User: I have a Sel1 repeat family protein from Acinetobacter and an 85-residue minibinder.

Target: MDSELFDQANEAWENNDFLTAFQLMELSAKKGDIYAFNTLGYFYDEGVGVNVDKNKAFEWYKKSAQSGDIAGILNLANFYKNLNKMEQAKYWWNKGILLGDGDSALDYAMVLIERKSKNINKIKDLLLIASQVDEKYMSEDSIDKLKVLLDSMQTLDNNQHKVKTLSEQ

Starting design: MRRYFYSRDALVLRLRRLLKRSPDSGRKYVEAFEKMMDRYSEDGGNRKIRELNEEYKEEVKNLSEEEKVEKAKEYMRKAIKILEE

The predicted pose of the binder on its target:
Amino acid sequence: MDSELFDQANEAWENNDFLTAFQLMELSAKKGDIYAFNTLGYFYDEGVGVNVDKNKAFEWYKKSAQSGDIAGILNLANFYKNLNKMEQAKYWWNKGILLGDGDSALDYAMVLIERKSKNINKIKDLLLIASQVDEKYMSEDSIDKLKVLLDSMQTLDNNQHKVKTLSEQ
Amino acid sequence: MRRYFYSRDALVLRLRRLLKRSPDSGRKYVEAFEKMMDRYSEDGGNRKIRELNEEYKEEVKNLSEEEKVEKAKEYMRKAIKILEE
């Protein structure tokens, strides 16, 4: 546990010293600091202090997710979703849900809505799961989206527009 | 693609470490706290943390450096409580 490297890397990043941020974050991750795994994956994914390398981003997100870090789980699931590897994305969203994460449930529901899934009960179940999680375990954007979707589902329970309204969001 | 660049557990860790440091420079101490909170809030973070950060900024507007250090510590404790409870 080399917590000073992780802090120093984040401080460099916050001061826009991207090369130093990358070098220290990489060192922290290679020493096994699980909090550095996801952030190093992000650095490769977005090119922070290093050339973009999606393969390395994926591998570090996977290490993070396998360590139980919620941020890594969400990024890995999104990576699989963008590759259209939906069974793997679903697996990791479900892992996040089992760890109590509301963003995992909402992301899963949103993708089902976006892809016009006819499994309305699954969508409702996922939205209910997200609504029952303490707000501190959810991002602000997710809380706002959840409120809109829940209001839409409640309004449309009795009038047969439910699927179309959800798919438009 | 929604980005999740570090978890709330990592923020709590960083806040607890900062809270334990003796400030060598009050200005740098306050800046470290403010940058942590701003970064976390910009990434679509916890609504309660964003609102807390906005409250902090209003409260410290006209405070001296020494007063800002004490307010930053107060708000670090509040942020940790929100994130752990």
């Amino acid at each position: 546990m080399d917590s000073e490297l992780f802090d120093q890397a984040n401080e460099a990043w916050e001061n826009n010293d991207f090369l130093t941020a990358f070098q220290l974050m990489e060192l922290s991750a290679k020493k096994g600091d699980i909090y550095a795994f996801n952030t190093l994956g992000y650095f490769y994914d977005e090119g922070v202090g290093v050339n973009v390398d999606k393969n390395k981003a994926f591998e570090w997100y996977k290490k993070s997710a396998q360590s139980g870090d919620i941020a890594g789980i969400l990024n890995l699931a999104n990576f699989y979703k963008n590759l259209n590897k939906m069974e793997q994305a679903k697996y990791w969203w479900n892992k996040g849900i089992l760890l109590g994460d509301g963003d995992s449930a909402l992301d899963y529901a949103m993708v089902l809505i976006e892809r016009k899934s006819k499994n309305i009960n699954k969508i409702k179940d996922l939205l209910l799961i997200a609504s029952q999680v303490d707000e501190k375990y959810m991002s602000e954007d997710s809380i706002d989206k959840l409120k809109v979707l829940l209001d839409s589902m409640q309004t449309l329970d009795n009038n047969q527009h439910k699927v179309k309204t959800l798919s438009e969001q | 693609m929604r980005r999740y660049f570090y978890s709330r557990d990592a923020l709590v860790l960083r806040l607890r470490r900062l809270l334990k440091r003796s400030p060598d420079s009050g200005r740098k101490y306050v800046e470290a706290f403010e940058k942590m909170m701003d970064r976390y809030s910009e990434d679509g973070g916890n609504r309660k943390i964003r609102e807390l950060n906005e409250e902090y900024k209003e409260e410290v507007k006209n405070l001296s450096e020494e007063e800002k250090v004490e307010k930053a510590k107060e708000y670090m404790r509040k942020a940790i409580k929100i994130l752990e409870e």

How does the binder sit?

Advisor: Its opening loop reaches target Asn38 and Asp107. Its first helix lies against target Phe6 and Tyr35, with arginines meeting target Asp7 and Glu14. The second helix touches target Trp13 and Glu14, and the third target Glu140. All structures and outcomes here are computed predictions, not laboratory measurements.

User: Binder Phe5 hydrogen-bonds through its backbone to target Asn38, Lys35 contacts target Glu14 and Asn15, and Met36 grazes Glu14. After F5L, K35F and M36V, does the binder attach better?

Advisor: No, it is predicted to attach less well. Leu5 gains target Trp13 and Tyr42, but Phe35 loses the Asn15 hydrogen bond, and the first helix sheds contacts with target Phe6 and Tyr35. Those losses may outweigh the gains.

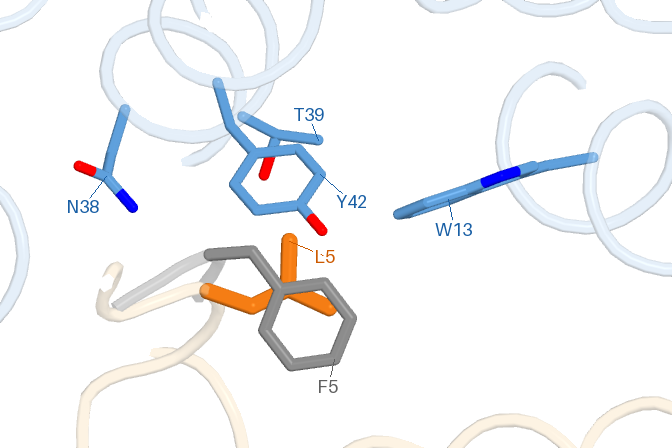
F5L beside target Trp13, Asn38 and Tyr42, with the old side chain gray, the new one orange and target residues blue. Dashes in these pictures mark polar contacts in a single prediction; the text counts only contacts that most of the models share.

User: Binder Asp9 rests against target Tyr35, while Arg17 hydrogen-bonds to target Ser3 and pairs with Asp7. How would D9Q with R17Q change engagement?

Advisor: It weakens predicted engagement. No reliable placement emerges, but glutamine cannot form Arg17's salt bridge, which may matter.

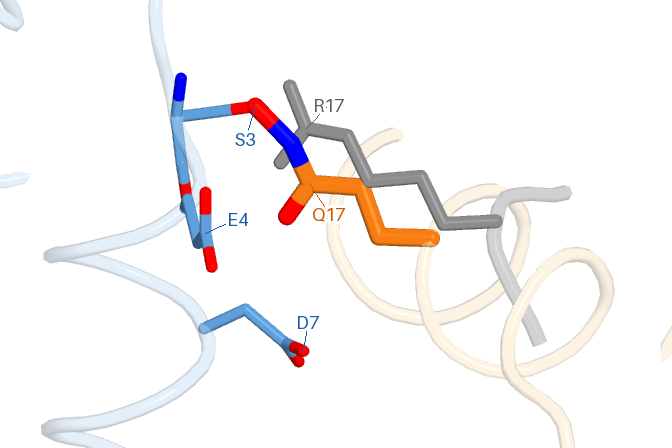
R17Q near target Ser3, Glu4 and Asp7.

User: Can a candidate with D9W and M36R, replacing those light or nonpolar contacts with target Tyr35 and Glu14, out-bind the starting design?

Advisor: No, it falls short in the prediction. Its position is uncertain, so contacts cannot explain why.

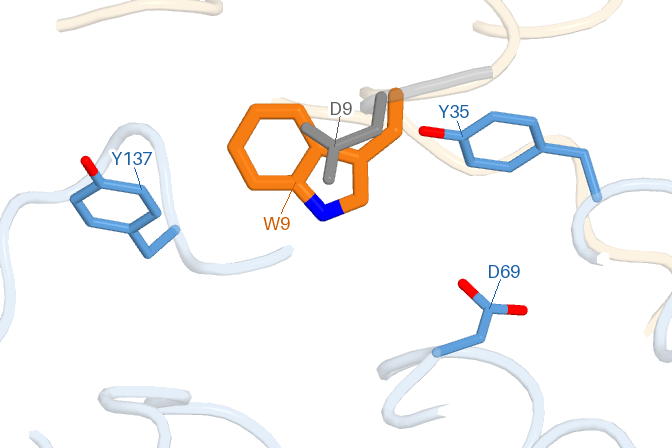
D9W laid onto the earlier design's pose, near target Tyr35, Asp69 and Tyr137.

User: In the opening loop, Met1 brushes target Asn78 and Asn82, and Tyr4 brushes target Asn38 and Asn75. Does M1G with Y4I compromise binding?

Advisor: Yes, modelled binding suffers. There is no dependable pose to show which change is responsible.

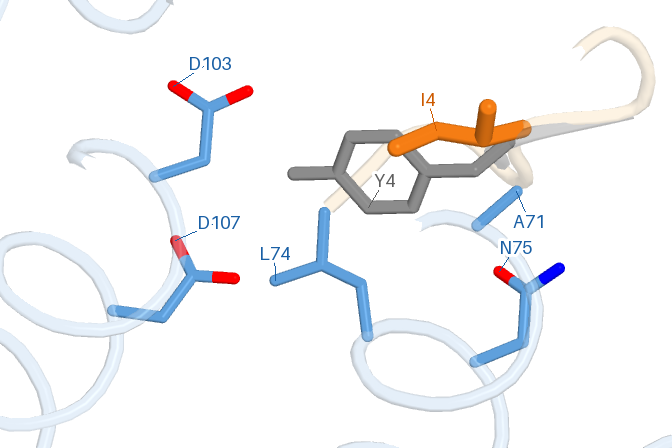
Y4I with target Ala71, Leu74 and Asn75.

User: Binder Phe5 and loop residue Gly45 make backbone hydrogen bonds to target Asn38 and Glu140, respectively. What's the verdict on F5Y with G45Q?

Advisor: Favourable: predicted binding improves, making this the best design so far. Tyr5 nestles against target Ala71, Leu74, Asn75 and Asp103, adding hydrogen bonds to Asn75 and Asp107. Gln45 only skims target Ser139. Tyrosine's ring and hydroxyl suit a partly greasy site with an acidic edge, so it probably contributes most, though neither change is isolated.

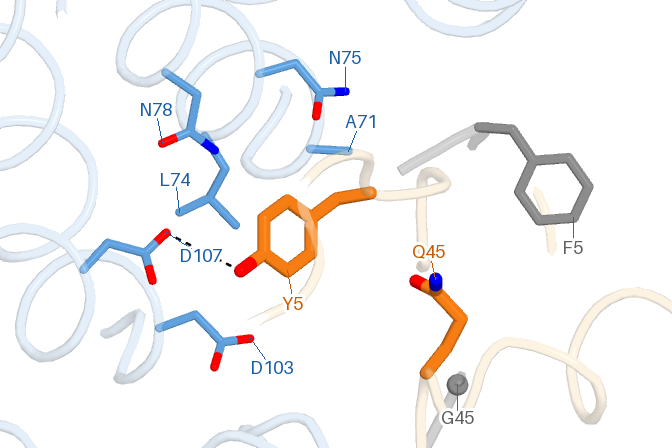
F5Y and G45Q, with the old binder laid onto the new pose, and target Ala71, Leu74, Asn75 and Asp107.

User: Binder Arg39 lies against target Trp13 and Glu14, hydrogen-bonding to Trp13's backbone. Loop residue Asp43 has no lasting contact. How would R39M with D43Q change the interaction?

Advisor: It would weaken it greatly, by prediction. Met39 keeps the packing but offers neither hydrogen bond nor charge. The binder shifts, and Tyr4 takes Tyr5's place against target Ala71 and Leu74, suggesting the changes disturb the whole fit.

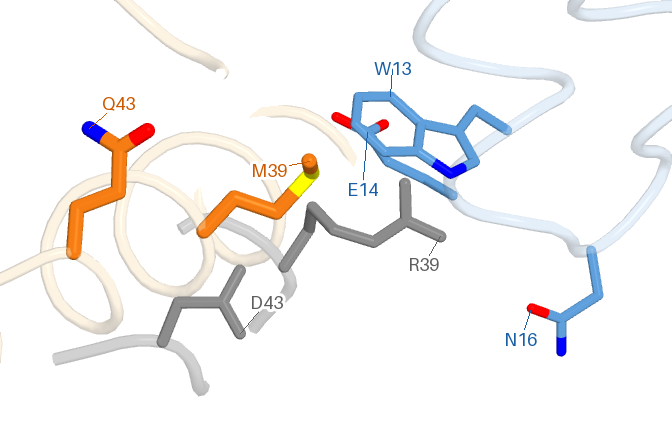
R39M and D43Q with target Trp13, Glu14 and Asn16.

User: In the best design so far, Met1 grazes target Lys81 and Met36 target Glu14. Does it attach better after M1G and M36A?

Advisor: No, computed attachment is poorer. Gly1 makes no persistent contact, and Ala36 still grazes Glu14. Farther away, binder Arg17 loses its salt bridge to target Asp7, so the cost may be indirect.

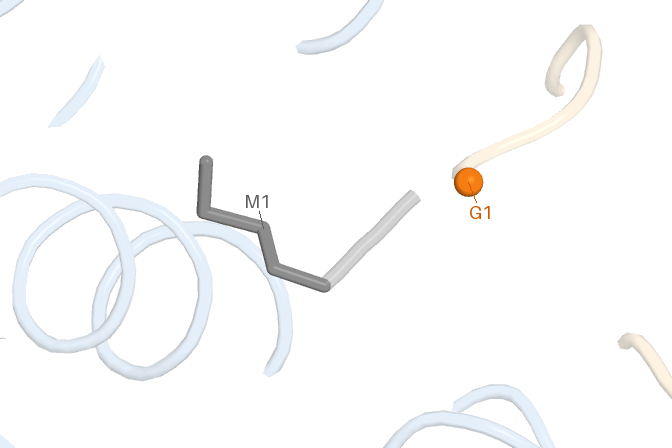
M1G, with the old binder laid onto the new pose and no target residue close enough to draw.

User: Binder Tyr4 now leans on target Tyr42, and Arg39 holds target Trp13 and Glu14. What do Y4I and R39M do to engagement?

Advisor: They sharply weaken predicted engagement. Ile4 takes over target Ala71 and Leu74 from Tyr5, while Met39 retains only Trp13. The loop seems to slip out of register.

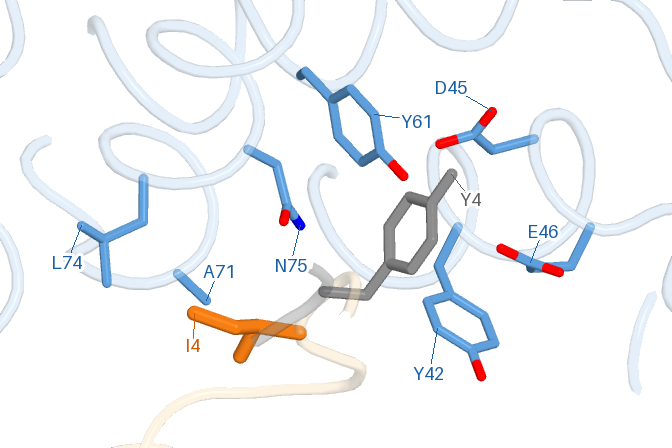
Y4I with target Tyr42, Ala71, Leu74 and Asn75.

User: With Tyr5 present, Met1 near target Lys81 and Tyr4 against target Tyr42, can M1G plus Y4I out-bind the best design so far?

Advisor: No, it is predicted to fall far short. The placement is too doubtful to interpret, but Tyr5 does not rescue this pair.

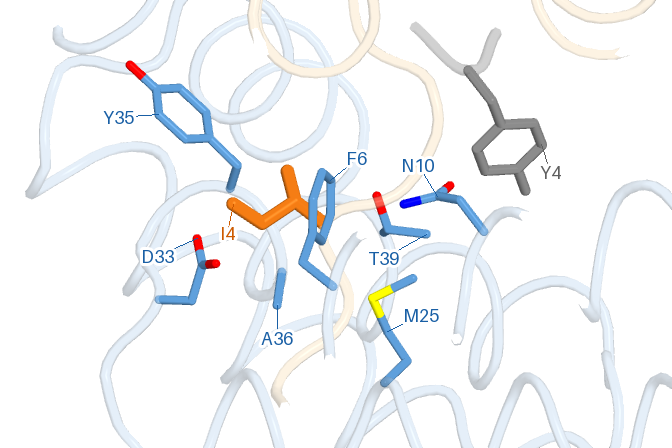
Y4I laid onto the earlier design's pose, with target Phe6, Asn10 and Tyr35.

User: Binder Tyr4 touches target Tyr42, and Asp9 target Tyr35. Does Y4I with D9E compromise binding?

Advisor: Yes, severely, in the model. Ile4 hardly reaches Tyr42, and Tyr5 loses its hydrogen bonds to target Asn75 and Asp107. Glu9 keeps Tyr35 but brings its negative charge near target Asp69. Both loop disruption and repulsion are plausible.

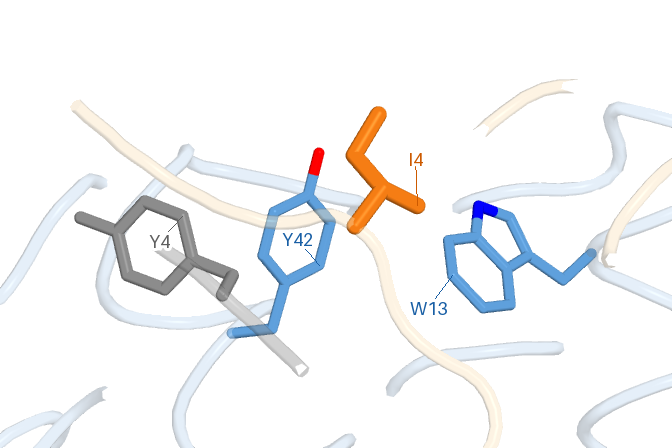
Y4I, with the old binder laid onto the new pose, near target Trp13 and Tyr42.

User: At the binder's tail, Glu84 has no regular partner and Glu85 skims target Lys136 and Tyr137. What's the verdict on E84K with E85R?

Advisor: Neutral. Predicted binding is about unchanged, so neither is kept. Both new residues contact Tyr137, while binder Arg39 loses its hydrogen bond to target Trp13. These peripheral gains may be small or offset.

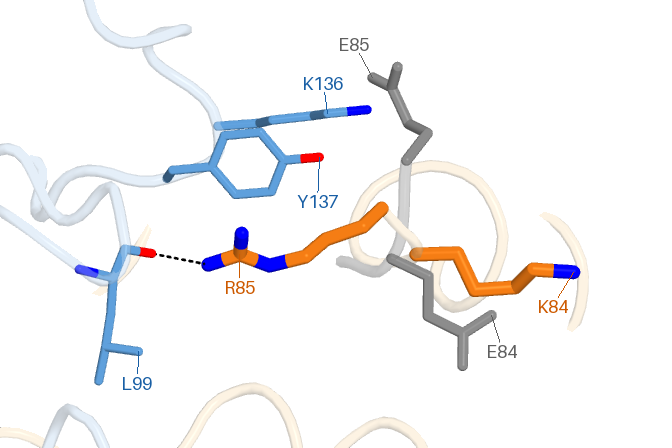
E85R and E84K near target Leu99, Lys136 and Tyr137.

User: Binder Met36 brushes target Glu14, and Lys48, in the third helix, makes no consistent contact. How would M36H with K48N change the interaction?

Advisor: It would be expected to weaken it greatly, and no trustworthy pose emerges. Both new residues favor helices less, so the binder's own structure might suffer, but that is speculation.

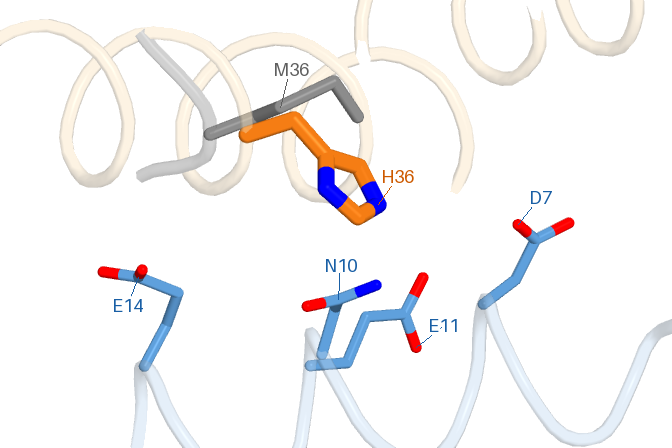
M36H near target Asn10, Glu11 and Glu14.

User: Along the second helix, Ala32 has no stable contact, Met36 skims target Glu14, and Arg39 holds target Trp13 and Glu14. Does the binder attach better after A32I, M36A and R39M?

Advisor: No, less well, as modelled. Ile32 reaches target Glu11 and Ala36 still skims Glu14. Met39 again packs without arginine's polar tip, a possible cost shared with earlier candidates.

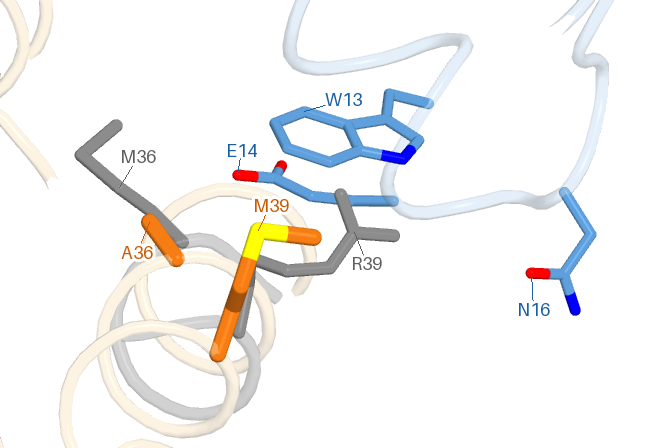
R39M and M36A with target Trp13, Glu14 and Asn16.

User: In the first helix, Arg8 rests on target Tyr137 and Leu13 on target Tyr35, while Lys48 remains unpartnered. How would R8F, L13R and K48E change engagement?

Advisor: They strengthen predicted engagement, giving a new best design so far. Arg13 keeps Tyr35, reaches target Ser3 and forms a salt bridge with target Asp33. Phe8 has no lasting contact, and Glu48 only brushes target Lys136. Binder Arg39 also now bonds to target Asn10 and Glu14. Arg13 is the likeliest contributor, its long stem packing like leucine while its tip meets an acid, but the changes come together.

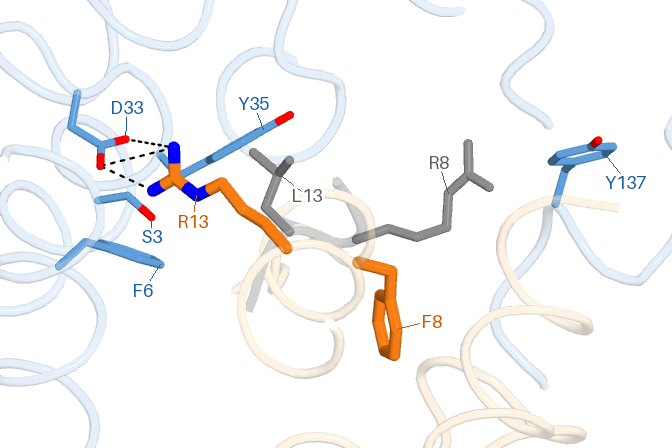
L13R and R8F with target Ser3, Asp33, Tyr35 and Tyr137.

User: Besides those bonds to target Asn10 and Glu14, Arg39 still lies against Trp13. Binder Gln45 grazes target Met138 and Ser139. Can R39Y with Q45N out-bind this design?

Advisor: No, its computed binding falls short. Tyr39 packs and hydrogen-bonds to Trp13's backbone but loses the Asn10 bond and Glu14 salt bridge. Asn45 stays marginal. Taken with the methionine candidates, this suggests position 39 benefits from positive charge.

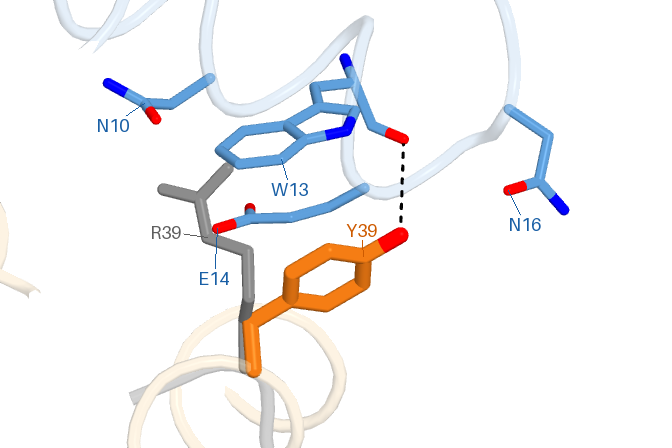
R39Y near target Asn10, Trp13 and Glu14.

User: Binder Ala32 still lacks a partner, and Glu85 now makes backbone hydrogen bonds with target Lys136 and Tyr137. Does A32I with E85K compromise binding?

Advisor: No, it is a predicted improvement, and both are kept. Ile32 lies against target Glu11, while Lys85 merely brushes Lys136. Isoleucine may fill space that alanine leaves empty, though it is not isolated and also appears in a losing candidate.

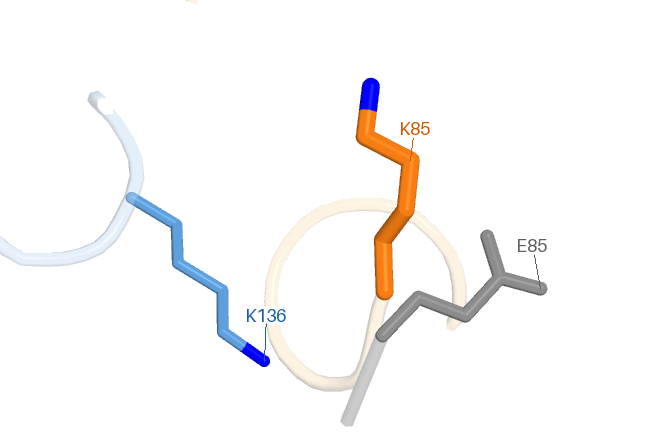
E85K near target Lys136.

User: Which design is best overall?

Advisor: That one, predicted to bind far better than the start, with a confidently modelled interface. It carries F5Y, R8F, L13R, A32I, G45Q, K48E and E85K.

Final design: MRRYYYSFDALVRRLRRLLKRSPDSGRKYVEIFEKMMDRYSEDGQNREIRELNEEYKEEVKNLSEEEKVEKAKEYMRKAIKILEK

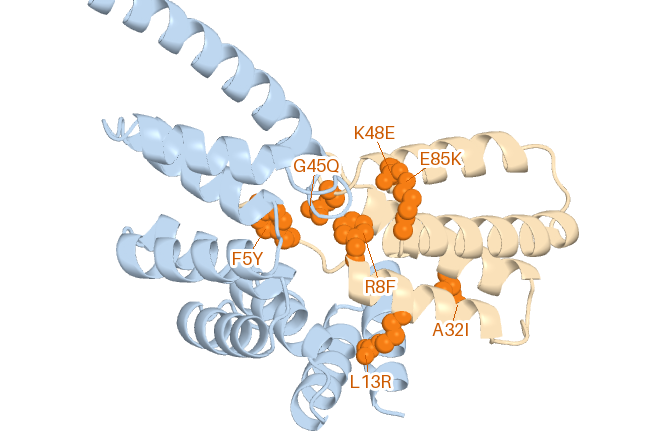
The final complex, with the target pale blue, the binder pale orange and side chains that differ from the start as orange spheres.

User: What does this target want from a binder?

Advisor: The predictions favor aromatic anchors and positive charges that meet its acidic surface. In the opening loop, they favor Tyr4 against target Tyr42, and Tyr5 against target Ala71 and Leu74, hydrogen-bonding to Asp107.

On the first helix, small Ala10 fits against target Phe6 and Tyr35, while Arg13, Arg14 and Arg17 pair with target Asp33, Glu14 and Asp7. On the second, the favored set is Ile32 against target Glu11, Lys35 bonding to target Asn15, and Arg39 spanning target Asn10, Trp13 and Glu14. Binder Arg47 and Arg50 add salt bridges to target Glu135 and Glu140.

The predictions argue against isoleucine at binder position 4, neutral residues at 39, and replacing Asp9 or Met36, including a longer acid at 9 near target Asp69. Every candidate combines changes, so each of these preferences remains an inference.